# A nanobody against a DoxX family protein

An aspartate on a short, glycine-flanked helix is the landmark of this site on the target, a DoxX family protein from Actinomycetes. The binder is a nanobody, numbered sequentially along its chain. Both the structures and the effects on binding are computational calls, and nothing here is measured.

Target: MSGARGDRSVLGTAGRAVLRTAARGLTGWLFVEAGYAVVKEPGGRVDLAAGTLGTLRKVVPLPADDEALVKANGAAQLVAGATLALGILPRTSAAVLAASLLPTSVAGHPYWRIDDPAKRAAQKLQFQKNMAMLGGLLFAVIE

Starting nanobody: DVQLQASGGGSVQAGGSLRLSCVASQNLTAFLAFGWYRQVPGSQRERVALIQDRFIIYAGSVEGRFTISRDNAKNSIYLQMNNLKPEDSAVYYCRASNYRLYWGQGTQVTVSS

Structure prediction before any mutation:
């Protein structure tokens, strides 16, 4: 009698739990490491963000301190990455990460502004990988 | 391993012009942004200009007087400083960045009244 009922779905309840935990862990791991690195030492990310933050200031009242904003975004990724990995408010965590990832990608990988073909192609690939990750985060939000 | 060599500083009368140059040890395509900063003794470094391909930002105090540019063939970043004022006197530094920051050595600019 065992085994017949789950075969069509490929995964049973335990299998779904394992995959969900793995997806949350893998996704959270990236944002925890990236967020921590930004908080610890924002470095050249402040320069990369300058254009995007300038544009955002036209529609949102943001402080003038670009370094603080970059660190705050990194802290949001760190915290939301950790809560996602732990399964704490996972839909909210994913929404925060998605909201952070889009401006982070525009600021960090602005391939449309790059004239050198090789540099443009490399940055476009990084942007596309981030957009694929954004898609995954949006799936996590609607579940 | 990244080296930036800034030059072109000097003394000039108010209203004069100077052109600063910064030569990188690597192709400029290795970086995503370049900037010029200045520091007056007793103060923190302040950003004077930033260039990210065609996107450019200037400090308000220098807008319209300074122009940042780049020449990929010469691995060089320039700052053309026109209509110089005594308050522009400072040590000027170039900076290149990707996810790390790379500073050049300073070049002194002195503007006399």
């Amino acid at each position: 009698m065992s085994g017949a009922r789950g075969d069509r779905s490929v995964l049973g309840t335990a299998g779904r739990a394992v995959l969900r935990t793995a997806a949350r862990g893998l996704t959270g791991w990236l944002f925890v490491e990236a967020g921590y690195a930004v908080v610890k030492e924002p470095g050249g990310r402040v320069d990369l963000a300058a254009g995007t933050l300038g544009t955002l200031r036209k529609v949102v009242p943001l402080p003038a301190d670009d370094e603080a904003l970059v660190k705050a975004n990194g802290a949001a990724q760190l915290v939301a990455g950790a809560t996602l990995a732990l399964g704490i408010l996972p839909r909210t965590s994913a929404a925060v990460l998605a909201a952070s990832l889009l401006p982070t990608s525009v600021a960090g990988h602005p391939y449309w502004r790059i004239d050198d073909p090789a540099k443009r192609a490399a940055q476009k690939l990084q942007f596309q990988k981030n957009m694929a990750m954004l898609g995954g985060l949006l799936f996590a939000v609607i579940e | 391993d990244v080296q930036l060599q800034a030059s072109g500083g000097g003394s000039v009368q108010a209203g004069g012009s100077l052109r600063l140059s910064c030569v990188a040890s690597q192709n400029l395509t290795a970086f995503l942004a370049f900037g010029w900063y200045r520091q007056v003794p007793g103060s923190q470094r302040e950003r004077v200009a930033l260039i990210q391909d065609r996107f450019i930002i200037y400090a308000g105090s220098v807008e319209g007087r300074f122009t940042i540019s780049r020449d990929n063939a010469k691995n060089s970043i320039y700052l053309q400083m026109n209509n110089l004022k005594p308050e522009d006197s400072a040590v000027y530094y170039c900076r290149a960045s990707n996810y790390r920051l790379y500073w050049g050595q300073g070049t002194q600019v002195t503007v006399s009244s």

That aspartate is the target's D47, initially held by binder Y37, L50, R95 and S97. CDR3 runs past target G43 and G44, while CDR1 and CDR2 reach toward target R113, I114 and K119. Every mutation is in the binder, and each mutant is compared with the parent, the best design so far.

## L101→G

L101, in CDR3, packs against target G43 and G44. The prediction marks L101→G as affinity-enhancing, and this mutant becomes the parent.

The glycine only grazes those residues, but binder R95 gains a hydrogen bond to the G43 backbone and S97 settles against G44, while Y99 lets go of target R45. Removing the leucine probably lets the loop sit closer to the target's backbone.

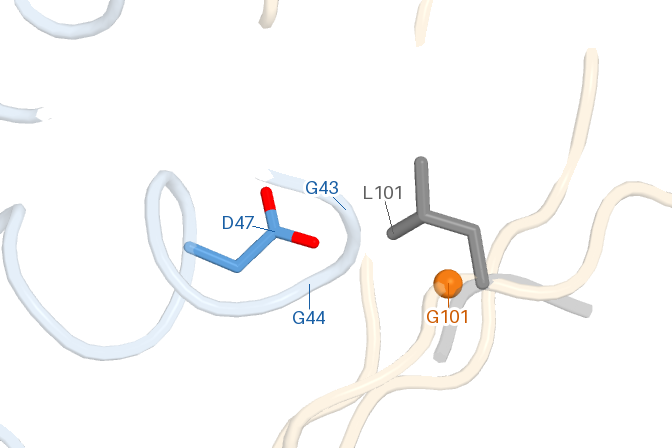
L101→G beside target G43, G44 and D47, with the old side chain in gray, the new one in orange and target residues in blue. Throughout, dashed lines are the polar contacts of just the one model drawn; the text follows the consensus of the predictions, so the two can differ.

## S97→L

S97, also in CDR3, lies against target G44 and D47 and hydrogen-bonds to the aspartate. Predicted binding after S97→L is sharply reduced, so the serine stays.

Leucine packs on target D47 and L48 but cannot donate a hydrogen bond, and binder R95 loses its bond to G43. Binder Y37 gains some packing on D47, evidently poor compensation for putting a bulky, greasy group beside a carboxylate.

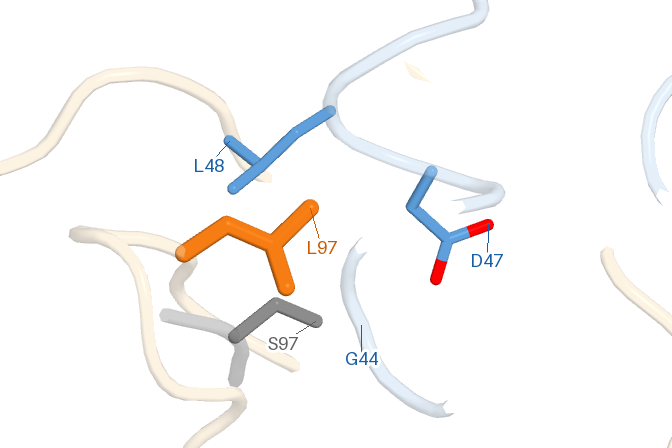
S97→L with target G44, D47 and L48.

## G101→S

The parent's G101 makes only glancing contact with target G43 and G44. In the G101→S variant, modelled recognition of the target is poorer, and glycine is kept.

Serine brushes the same residues, so the contacts don't explain the loss. The loop may need a backbone conformation that comes easily only to glycine.

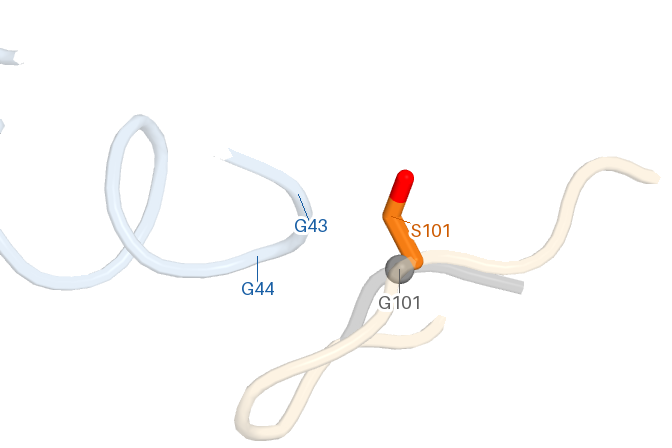
G101→S next to target G43 and G44.

## D53→W

D53, in CDR2, just skims target R113, I114, D115 and K119. If I had to sum up the prediction for D53→W in a word, it would be better. The tryptophan is carried forward.

W53 packs against all those residues. Binder Q52 also gains a hydrogen bond to R113, and the backbone of binder T29 gains one to K119. Despite their charges, arginine and lysine have long hydrocarbon stems, which together with I114 plausibly make a good bed for an indole ring.

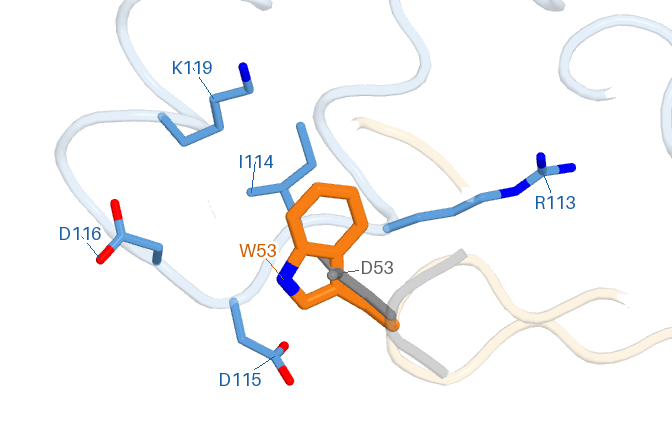
D53→W among target R113, I114, D115, D116 and K119.

## R100→D

R100, in CDR3, hardly reaches target G43 and G44. Applied to the parent, R100→D is predicted to be about neutral for binding, and it is not adopted.

The aspartate is just as peripheral. Binder Y99 picks up packing on target R45 and L48 and a hydrogen bond to H109, while T29 loses its bond to K119. Tolerance of a charge reversal suggests that this side chain contributes little.

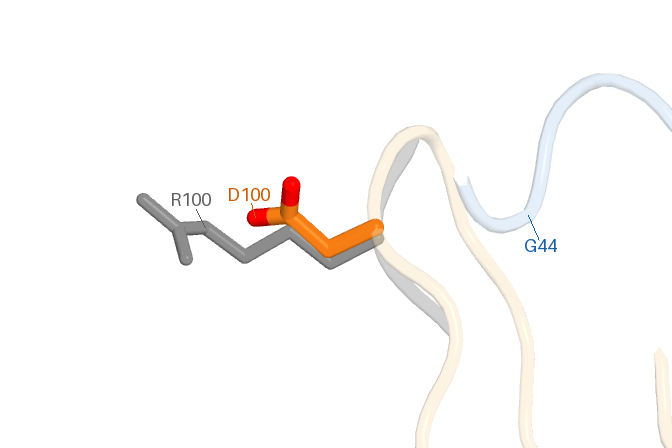
R100→D near target G44.

## L32→V

L32, in CDR1, packs on target L48 and Q123. The computed call on L32→V is strongly affinity-reducing, so leucine remains.

Valine still touches L48 but falls short of Q123. CDR2 suffers too: Q52 loses its bond to target R113, and W53 comes off D115 and K119. I suspect leucine's extra reach both fills this space and supports the neighboring loop.

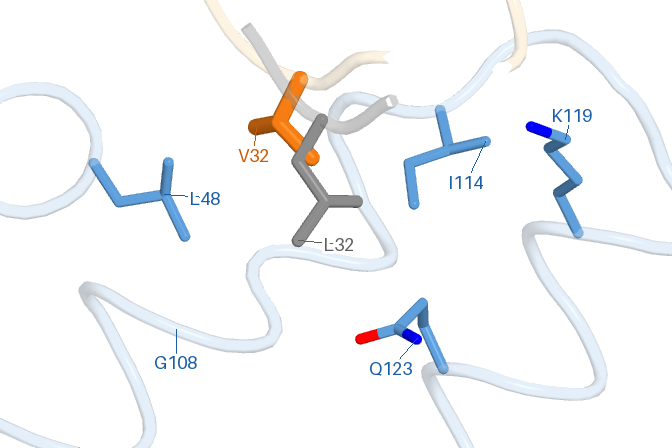
L32→V with target L48, G108, I114, K119 and Q123.

## F55→G

F55, in CDR2, rests on target G51 and R113. After F55→G, expected binding falls steeply, and the parent stands.

Glycine makes no lasting contact. Binder W53 leaves target I114 and picks up V106 and P110, and A33 meets D47, while the Q52 bond to R113 and the L32 contact with Q123 disappear. The phenyl ring seems to keep this side of the interface in register.

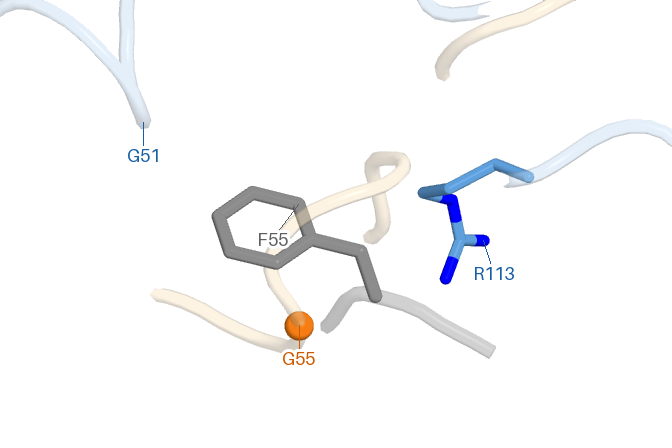
F55→G opposite target G51 and R113.

## Y99→D

In the current parent, Y99 of CDR3 holds the target through a backbone-to-backbone hydrogen bond with G44. The Y99→D variant is predicted to recognize the target better, and it takes over as parent.

D99 keeps the same bond, and no new contact accounts for the gain. A negative charge near target R45 may help, though no salt bridge appears.

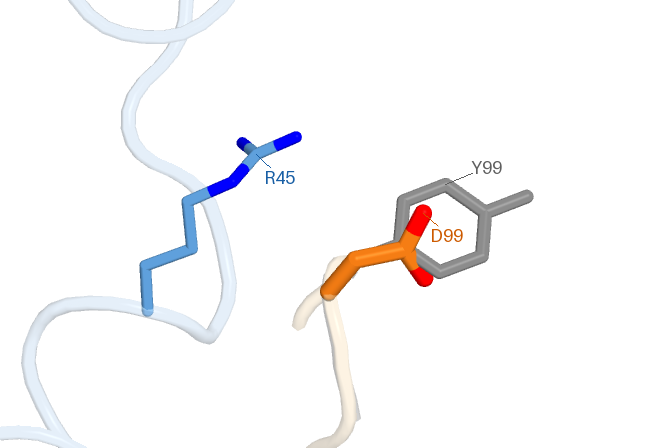
Y99→D beside target R45.

## R100→D again

R100, now next to D99, still only brushes target G43 and G44. In a word, the prediction for R100→D in this background is neutral, and arginine is retained.

D100 stays at the margin, while binder Y37 gains packing on target D47 and D99 on R45. Once more, the charge at this position seems to matter little.

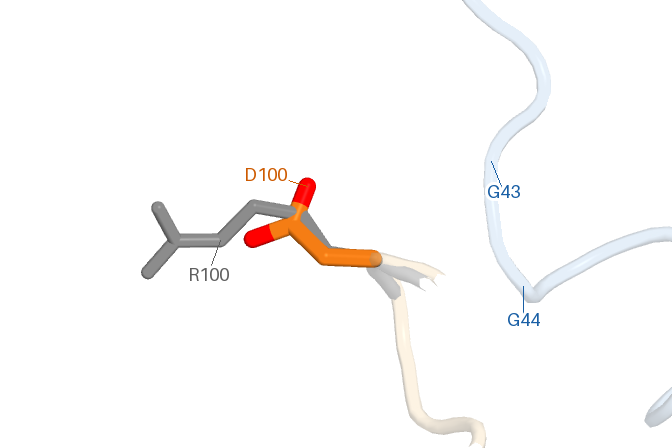
R100→D near target G43 and G44.

## T29→S

T29, in CDR1, packs against target D116. Applied to the parent, T29→S disfavors binding in the model and is dropped.

Serine gives up that packing and makes a backbone hydrogen bond to target K119. Threonine's methyl group may be worth more than the bond, either as contact surface or by restraining the loop.

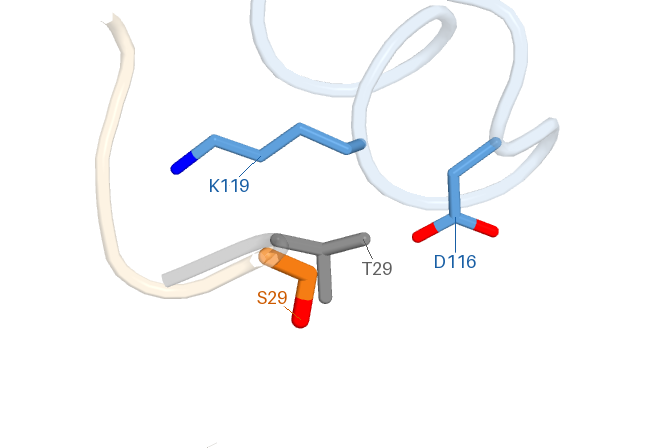
T29→S with target D116 and K119.

## I57→F

I57, in CDR2, packs on target A50. The prediction classes I57→F as heavily affinity-reducing, so isoleucine stays.

The larger phenylalanine finds no steady contact. Binder Q52 trades its bond to target R113 for one to the L48 backbone, and W53 loses D115. The ring probably cannot sit where the compact, branched side chain does, and so unsettles the loop.

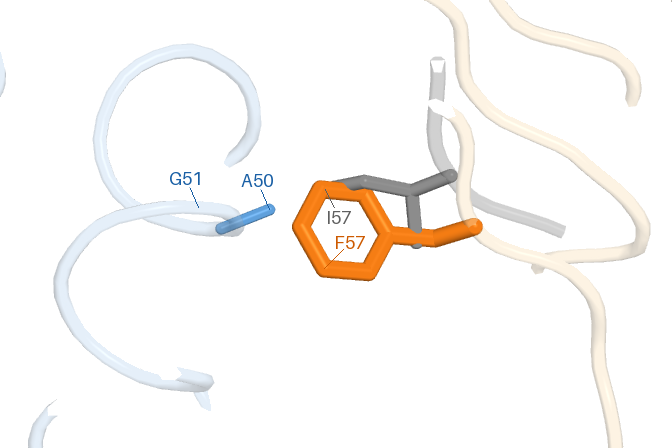
I57→F facing target A50 and G51.

## S97→N

Binder S97 still packs on target G44 and D47 and hydrogen-bonds to D47. Computed binding after S97→N is much weaker, and the parent is unchanged.

Asparagine preserves the packing and the hydrogen bond, so the contacts alone offer no explanation. Taken with the leucine mutant, this points to size: even a polar replacement may be too large here.

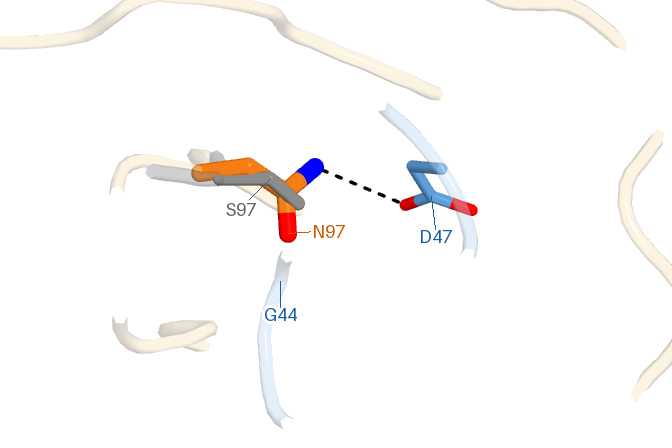
S97→N against target G44 and D47.

## F55→Q

Binder F55 spans target G51 and R113. In the F55→Q variant, predicted recognition is poorer, and phenylalanine is kept.

Glutamine hydrogen-bonds to R113 but no longer covers G51. Binder Q52 loses its own bond to R113, W53 leaves target D115, and T29 leaves D116. The penalty is milder than with glycine, which suggests that a polar side chain only partly replaces a flat, nonpolar face.

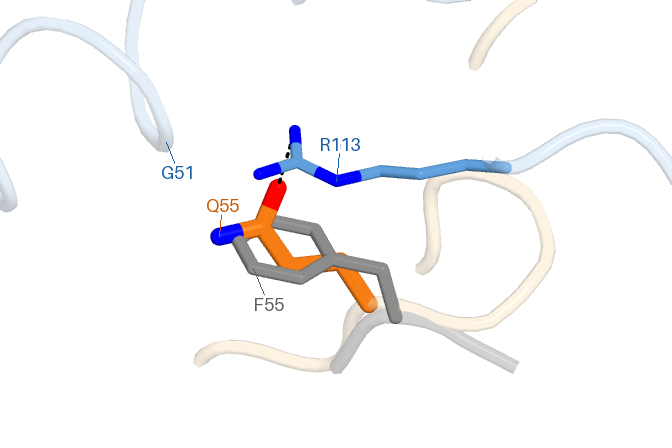
F55→Q with target G51 and R113.

## G101→E

Binder G101 lies lightly alongside target G43 and G44. My summary of the prediction for G101→E is much worse, and glycine stays.

Glutamate packs on G43, and binder R95 adds packing on target D47, so no lost contact is to blame. Leucine, serine and glutamate all trail glycine, which suggests that a side chain gets in the way. Negative charge in the vicinity of D47 may add to the cost.

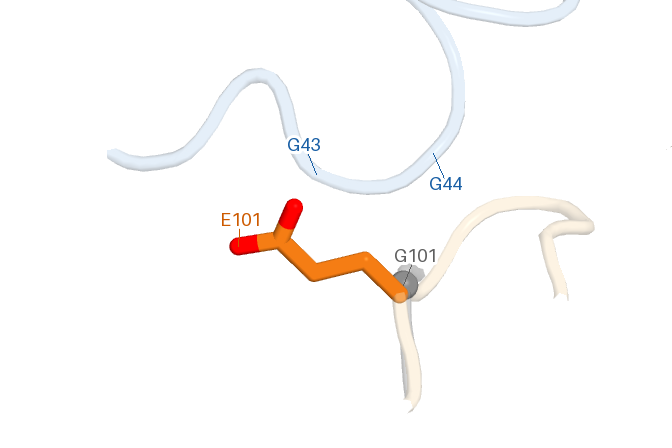
G101→E beside target G43 and G44.

## S97→F

Binder S97 sits against target G44, with its hydroxyl bonded to D47. Applied to the parent, S97→F is predicted to disfavor binding strongly, and it is set aside.

The ring packs on target G44, D47 and L48, but the hydrogen bond to D47 goes, as does the backbone bond from binder D99 to G44. The added bulk probably pries CDR3 away from the helix.

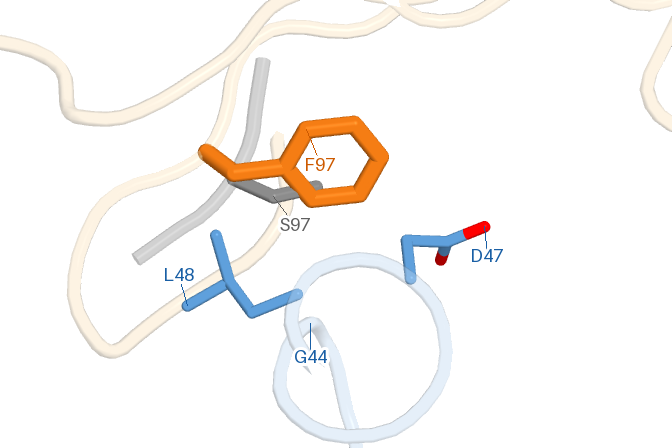
S97→F with target G44, D47 and L48.

## The final design

The best design combines L101→G, D53→W and Y99→D. It is predicted to bind far better than the starting nanobody, and its interface is modelled with confidence.

Final nanobody: DVQLQASGGGSVQAGGSLRLSCVASQNLTAFLAFGWYRQVPGSQRERVALIQWRFIIYAGSVEGRFTISRDNAKNSIYLQMNNLKPEDSAVYYCRASNDRGYWGQGTQVTVSS

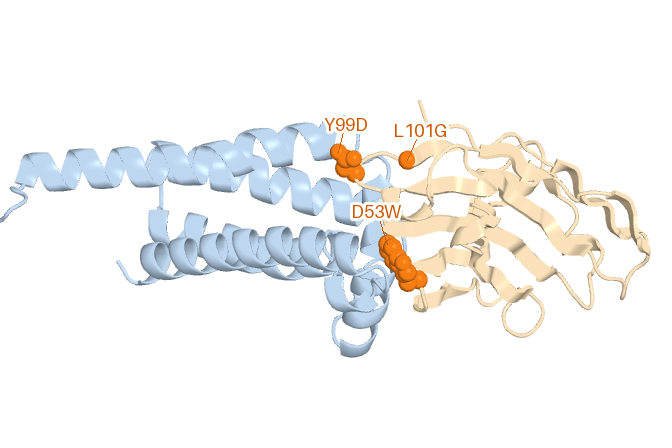
The final complex, with the target in pale blue, the binder in pale orange and the side chains that differ from the start as orange spheres.

## What this target wants

The predictions favor a close, polar fit around target D47. Binder R95 forms a salt bridge to it, Y37 and S97 hydrogen-bond to it, and L50 packs against it. The binder's own R47 bridges to both target D47 and D66. Of these positions only 97 is varied, and it prefers serine to every larger residue tried.

Along target G43 and G44, the models favor a lean CDR3, with glycine at 101 and aspartate over tyrosine at 99, whose backbone bonds to G44. Position 100 accepts either charge.

Elsewhere they favor well-fitted packing: W53 on target I114 and D115, F55 on G51 and R113, I57 on A50, L32 on L48 and Q123, and T29 on D116. Binder Q52 adds a hydrogen bond to target R113, and R54 a salt bridge to D115. The changes to avoid, on these predictions, are adding bulk at 97 or 101, putting a phenyl ring at 57, removing the one at 55, and trimming the side chains at 29 and 32.